Client: How does a nanobody grip a surface where charged and polar side chains lie among small nonpolar ones? My target is an acyltransferase from Alphaproteobacteria.

Target sequence: MLRSEFLPVRARMRIMRWIGYDIHPSACIWSGAILRSKKLHLGPHAFINIGFFFDGHDHLEIAENVRIGQFVRVLTATHEIGPPDQRCLVGVRSGPVSISKGCWICSSVTILPNINVAEGCVIAAGAVVTRTTTPNGLYAGVPARLVRLLNGHATTTNISQPC

Starting nanobody: QVQLQESGGGLVQPGGSLRLSCAASGSFSRIRVMGWYRQVPGKERELVATINSKRKPFFADSARGRFTISRGNAKNTVYLQMNNLKPEDTAVYYCWSFGDGGSHGHTWGQGTQVTVSS

Structure prediction before any mutation:
Amino acid sequence: MLRSEFLPVRARMRIMRWIGYDIHPSACIWSGAILRSKKLHLGPHAFINIGFFFDGHDHLEIAENVRIGQFVRVLTATHEIGPPDQRCLVGVRSGPVSISKGCWICSSVTILPNINVAEGCVIAAGAVVTRTTTPNGLYAGVPARLVRLLNGHATTTNISQPC
Amino acid sequence: QVQLQESGGGLVQPGGSLRLSCAASGSFSRIRVMGWYRQVPGKERELVATINSKRKPFFADSARGRFTISRGNAKNTVYLQMNNLKPEDTAVYYCWSFGDGGSHGHTWGQGTQVTVSS
């Protein structure tokens, strides 16, 4: 039910908060999200488009005014690389992820464990974020690299996405 | 700009106890989650325990049952009580914090060494 495309989004969001998700009342998650734990914080006016995936092994913060495009994946766990006869060792390693305020995470981006996407960044569609970014950067590619710096000038208008 | 300062590390014999402390300072509105990670040389940092602003703890499997975590009255201090310590608990322990919506991302302390050996 919580993943239904036909359930009114506002009702789904209220149910999620009622069962214990730490989601600000002004934030919105569209349909198809897979959240593998409640170790997630979603800040004011944050918006997550369809098909979001959070693997749930460690903490994820999505701060104020973050916009997340379709089919974005956040990974907070990995494995040690083993010898040739078993590259994926059994033990799980985890690391928290944060997406700082004002970021725009475009569609199909993957964010790896132990990453802080610094405030005011734009992460271009399809990028794989493998390192913590610096503020106000446009990042693109696999692995994501800084393409250019963006205007760091504050915007005084905060526009909510309708749920 | 959250700054974290750890204390309480040291050398202890197997079966002993240590209490780690971490205090947050600097310019911030509210810290939602505080906790501890540890790192053995040559390995990645791993989660040990966290505690949120409602004092609800989470423990990694390696810590459950032996460690406890608490927050101070103002919620800007976190304590890790480590009991029945084992040689595999030897690591650098890092304080970690996670802010509110208008706050920064996560912040790491400088680390404190815990050594468990006979």

Both chains are numbered sequentially, with no antibody numbering scheme.

Consultant: It has to cover nonpolar surface without stranding polar groups away from water. Every structure and outcome here is a computed estimate, and none has been measured. At the start, the binder's CDR1 residue R32 forms a salt bridge with target D22 and a hydrogen bond with H41, while framework Y37 hydrogen-bonds to target D58. CDR3 lies across target H59 to E61, P96, S98 and N116.

Client: What does F98H do in CDR3?

Consultant: It leaves predicted binding about the same. The binder's phenylalanine rests against target H59, L60, E61 and S98, while histidine retains only E61 and S98. A smaller, more polar ring seems tolerable, but the starting design stays.

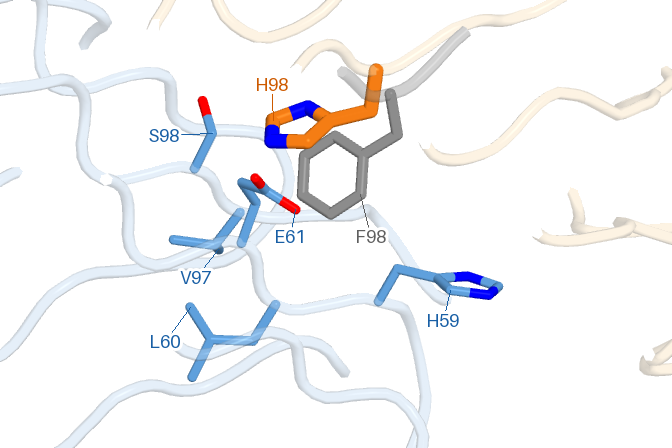
F98H beside target H59, L60, E61, V97 and S98, with the old side chain gray, the new one orange and target residues blue. In every panel, a dashed line is a polar contact in that particular model; the description keeps to bonds found in a majority of the models.

Client: And G101S, further along that loop?

Consultant: The model sees no real difference, so it is not kept. Glycine only grazes target H41, E61, A63 and E64, and serine finds no lasting partner. Binder R32 also loses its salt bridge to target D22, and binder F98 leaves target H59 and L60, apparently at little cost.

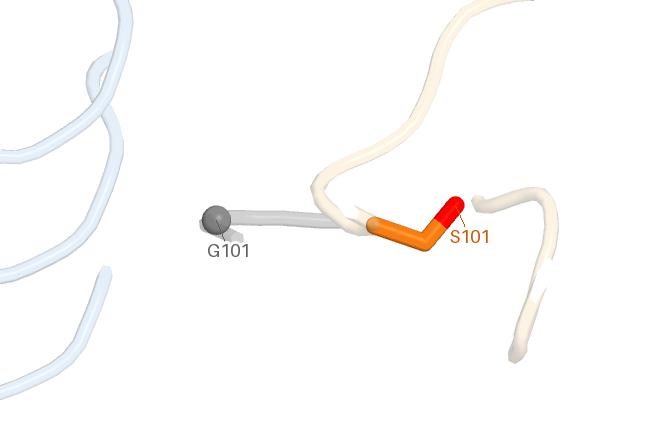
G101S, with the old binder laid onto the new pose and no target residue near enough to draw.

Client: What about a positive charge next door, with G102R?

Consultant: The predicted effect is neutral, and glycine stays. It just brushes target K101, whereas arginine makes no persistent contact. A charge that probably remains in water has little to contribute.

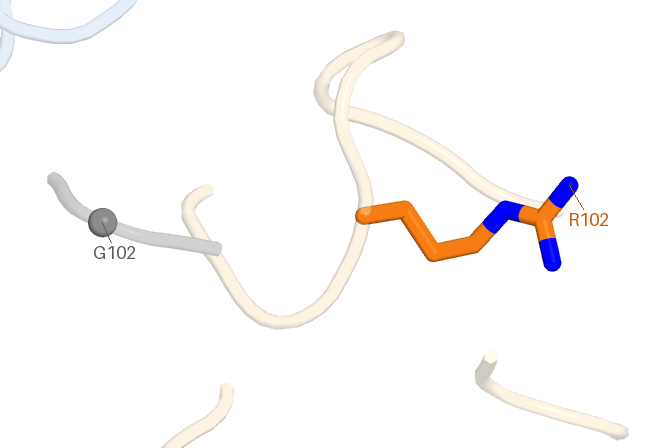
G102R, with the old binder laid onto the new pose and no target residue within drawing range.

Client: How does H106F fare in CDR3?

Consultant: It is predicted to bind more tightly and becomes the best design so far. Histidine touches target P96 and N116; phenylalanine keeps those and adds V97, N114 and I115. A nonpolar ring probably covers this proline and the neighboring strands better than a polar one.

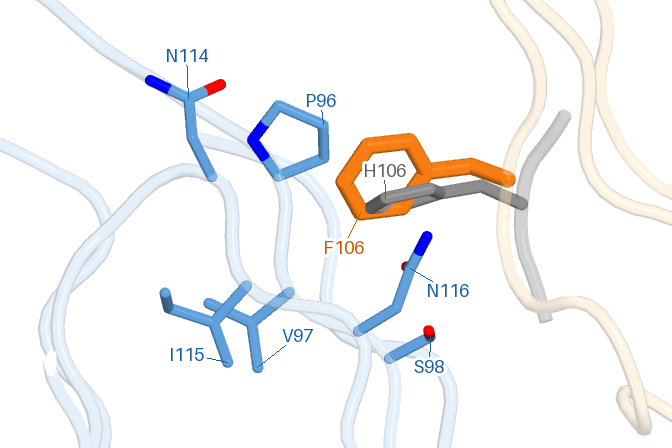
H106F among target P96, V97, S98, N114, I115 and N116.

Client: With H106F in place, what does F58Y do in CDR2?

Consultant: It performs about equally in silico, so F58 remains. Either ring lies against target K39, as aromatic rings often do along a lysine's hydrocarbon stem. The added hydroxyl gains no hydrogen bond to the target.

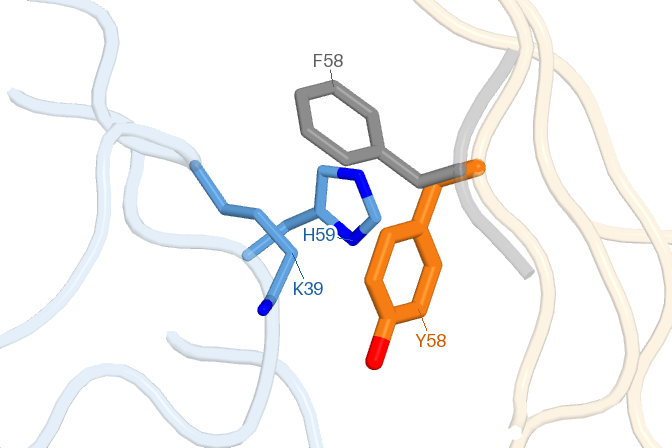
F58Y near target K39 and H59.

Client: What comes of G105L in CDR3?

Consultant: By the model, it is far less likely to bind and is discarded. Glycine skims target S98, S100 and N116, but the leucine variant has no reliable pose to inspect. The loop may lack room for a side chain here, or need a backbone shape that glycine adopts most easily.

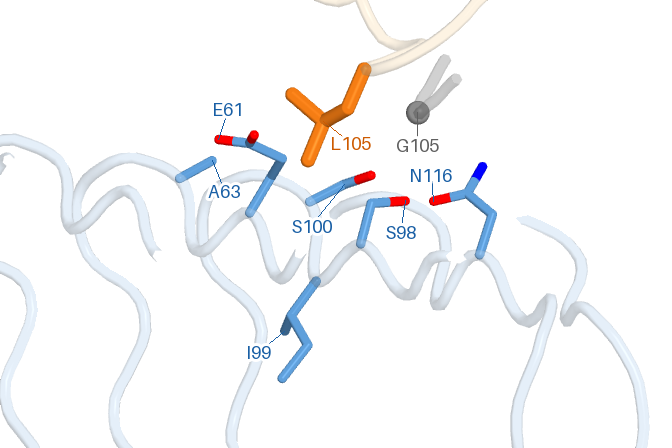
G105L with target E61, A63, S98, I99, S100 and N116.

Client: And V33F in CDR1?

Consultant: That underperforms the best design so far in silico, so valine stays. Both side chains sit against target H59, and the contacts alone don't explain the drop. The ring adds bulk without reaching a new partner.

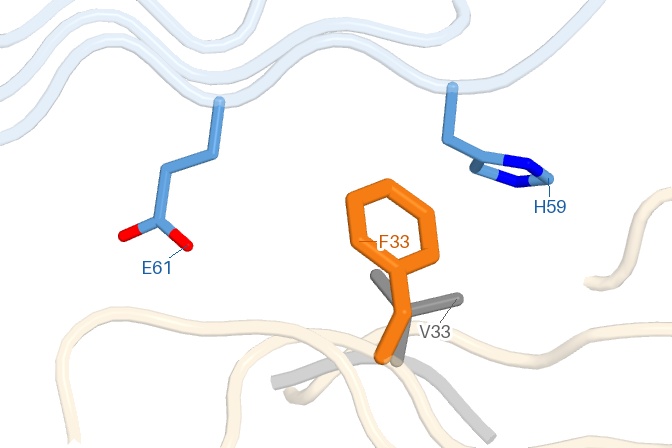
V33F beside target H59 and E61.

Client: What happens with W96L in CDR3?

Consultant: The predicted effect is positive, and W96L/H106F is now the best design so far. Tryptophan contacts target H59 and P96, while leucine has no steady hold on the target. However, binder F58 now reaches target H59, and binder F98 reaches target P96. My inference is that removing the bulky ring lets other side chains settle onto the same surface.

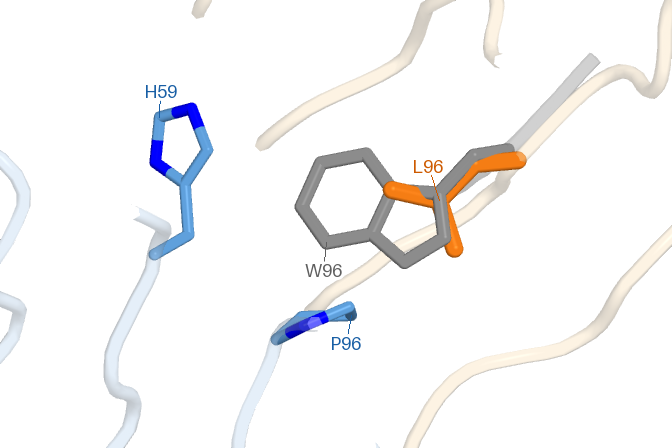
W96L near target H59 and P96.

Client: How does F106Q compare with that?

Consultant: It is predicted to bind much more weakly, and F106 is retained. The ring lies on target P96, N114, I115 and N116. Glutamine trades this for hydrogen bonds to target S98 and the backbone of P96 and I115. Those bonds probably do little more than replace bonds to water, leaving the lost packing unpaid for.

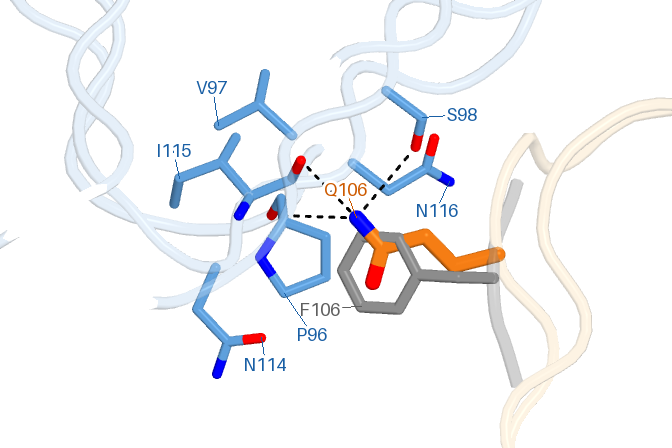
F106Q among target P96, V97, S98, N114, I115 and N116.

Client: What does the round with V33Q show?

Consultant: The model rates it less likely to bind, so it is dropped. Valine sits against target H59, but glutamine only glances off H59 and E61. Binder F98 loses target L60 and V97, although binder F106 gains a backbone hydrogen bond to target N116. Since phenylalanine also fares poorly, position 33 may suit a compact nonpolar residue.

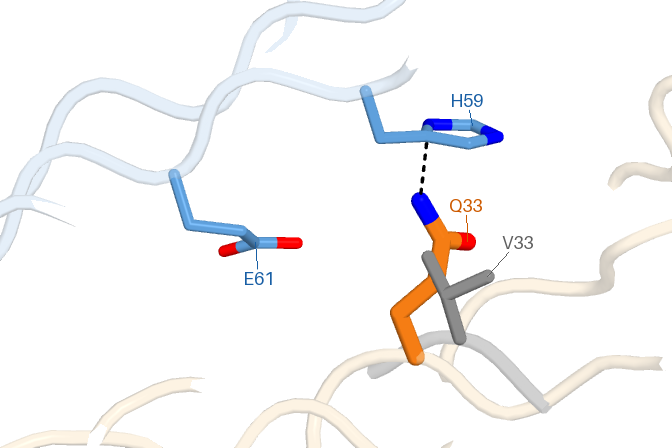
V33Q beside target H59 and E61.

Client: And F58L?

Consultant: Predicted binding is weaker, and the mutation is set aside. In this background the binder's phenylalanine spans target K39 and H59, while leucine reaches only K39. Given that tyrosine is tolerated in the earlier round, the breadth of an aromatic ring seems useful here.

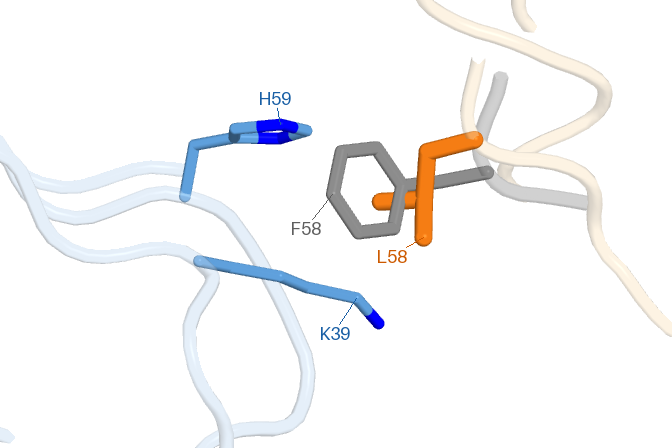
F58L near target K39 and H59.

Client: What is the result for F106I?

Consultant: It underperforms in silico and is not carried forward. Isoleucine keeps target P96 and picks up V97 and S98, but gives up the ring's contacts with N114, I115 and N116. Binder F98 also loses target S98. Nonpolar character alone appears insufficient without the reach to span both stretches of the target.

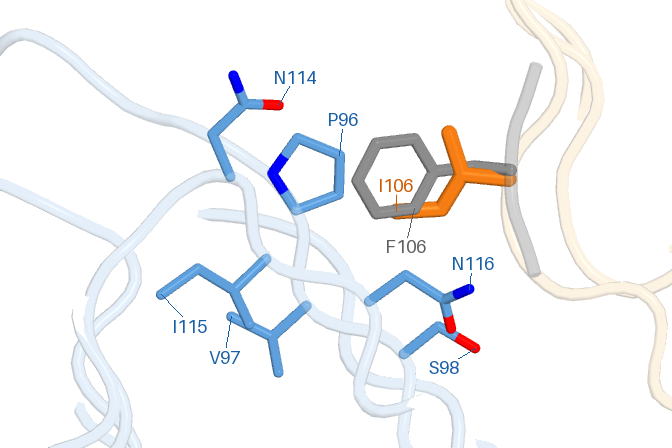
F106I among target P96, V97, S98, N114, I115 and N116.

Client: What about removing a charge from CDR3 with D100N?

Consultant: The prediction hardly moves, so aspartate stays. Neither side chain keeps up a contact with the target, which may be why the charge matters little. Binder F58 slips off target H59 with no evident penalty, so that contact alone is unlikely to explain the F58L result.

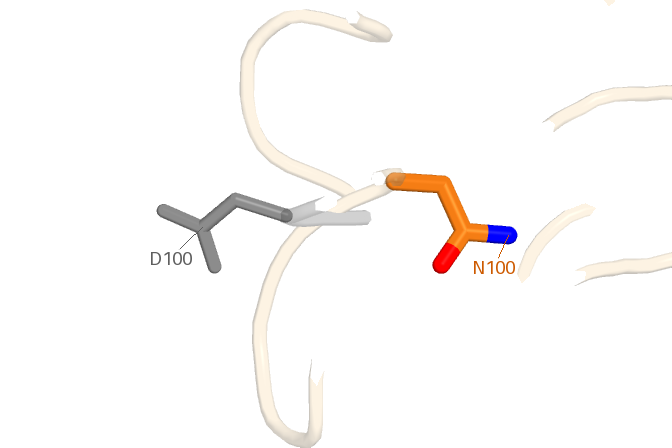
D100N, with no target residue close enough to be drawn.

Client: How does F106Y do?

Consultant: Its predicted effect is negative, leaving the best design so far unchanged. Tyrosine still lies on target P96, I115 and N116, but swaps packing against N114 for hydrogen bonds to the backbone of N114 and I115. The hydroxyl may cost more to pull out of water than those bonds return, or it may nudge the ring out of place.

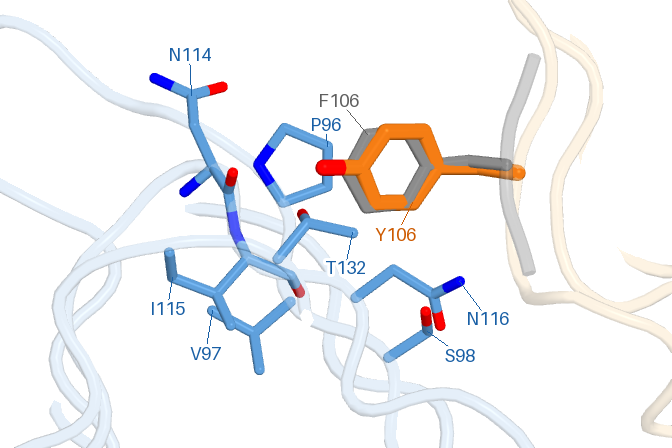
F106Y with target P96, V97, S98, N114, I115, N116 and T132.

Client: What does F98D give?

Consultant: It underperforms by a wide margin in silico and is rejected. The binder's phenylalanine by now covers target H59, L60, E61, P96, V97 and S98, whereas the aspartate variant yields no trustworthy pose. Plausibly, a short acid both uncovers this patch and puts negative charge beside target E61.

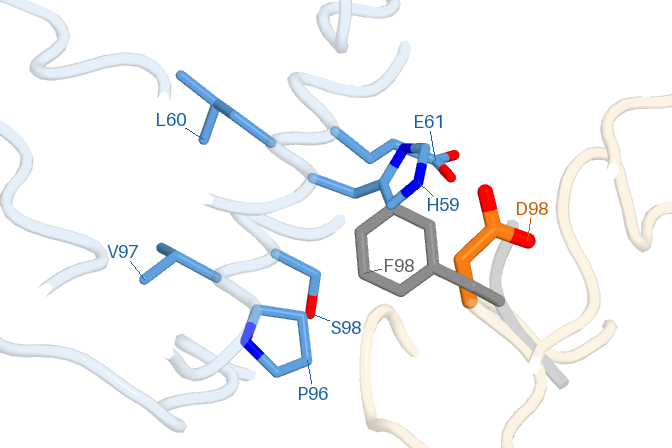
F98D laid onto the earlier design's pose, with target H59, L60, E61, P96, V97 and S98.

Client: And F98M?

Consultant: By the model, it is more likely to bind and becomes the best design so far. Methionine keeps target H59, L60, E61, P96 and S98, losing only V97. No new partner accounts for the gain, though a flexible nonpolar chain may fit this surface more comfortably than a rigid ring.

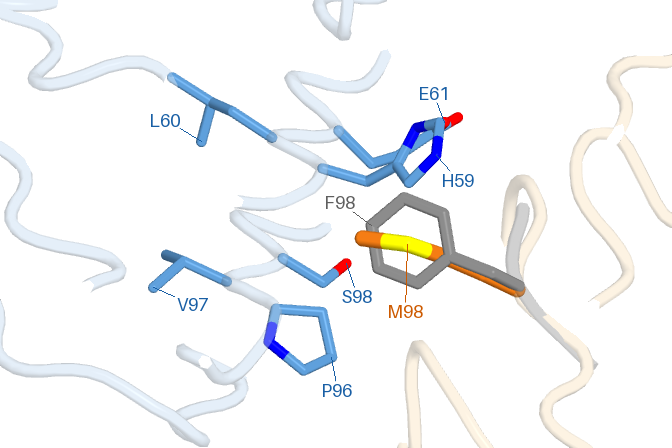
F98M against target H59, L60, E61, P96, V97 and S98.

Client: Which design comes out best overall?

Consultant: W96L/F98M/H106F, which is predicted to bind far more tightly than the start and has a confidently modelled interface.

Final sequence: QVQLQESGGGLVQPGGSLRLSCAASGSFSRIRVMGWYRQVPGKERELVATINSKRKPFFADSARGRFTISRGNAKNTVYLQMNNLKPEDTAVYYCLSMGDGGSHGFTWGQGTQVTVSS

Here binder R32 forms its salt bridge with target E61, and the backbones of binder S103 and H104 hydrogen-bond to target N116. The framework also meets target E80, R93 and S94, including a salt bridge from binder E46 to R93. Binder K43 and K56 sit near like charges, target R93 and K38 respectively. No round isolates what these contacts contribute.

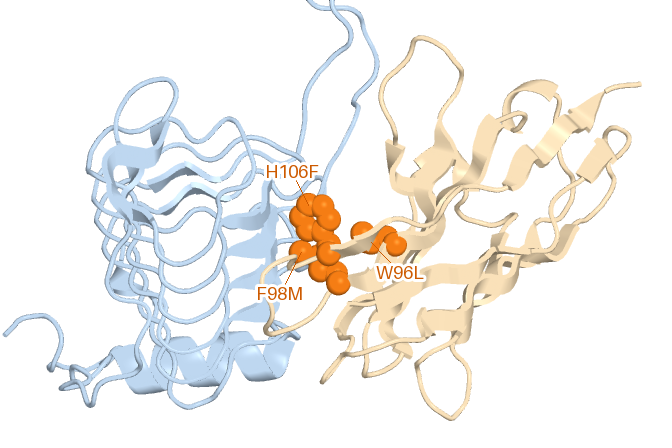
The final complex, with the target pale blue, the binder pale orange and side chains that differ from the start as orange spheres.

Client: So what does this target want from a binder?

Consultant: The predictions favor well-fitted nonpolar side chains around target H59 and P96. They prefer phenylalanine at binder 106, bridging target P96 and N114 to N116, and methionine at binder 98, across target H59 to E61, P96 and S98. They also favor leucine over tryptophan at binder 96, compact valine at 33 against target H59, an aromatic ring at 58 against target K39, and glycine at 105. The mutations tried at binder 100 to 102 make little difference. By the model, the things to avoid are an acid at binder 98, added bulk at 33 or 105, and trading the ring's packing at 106 for hydrogen bonds.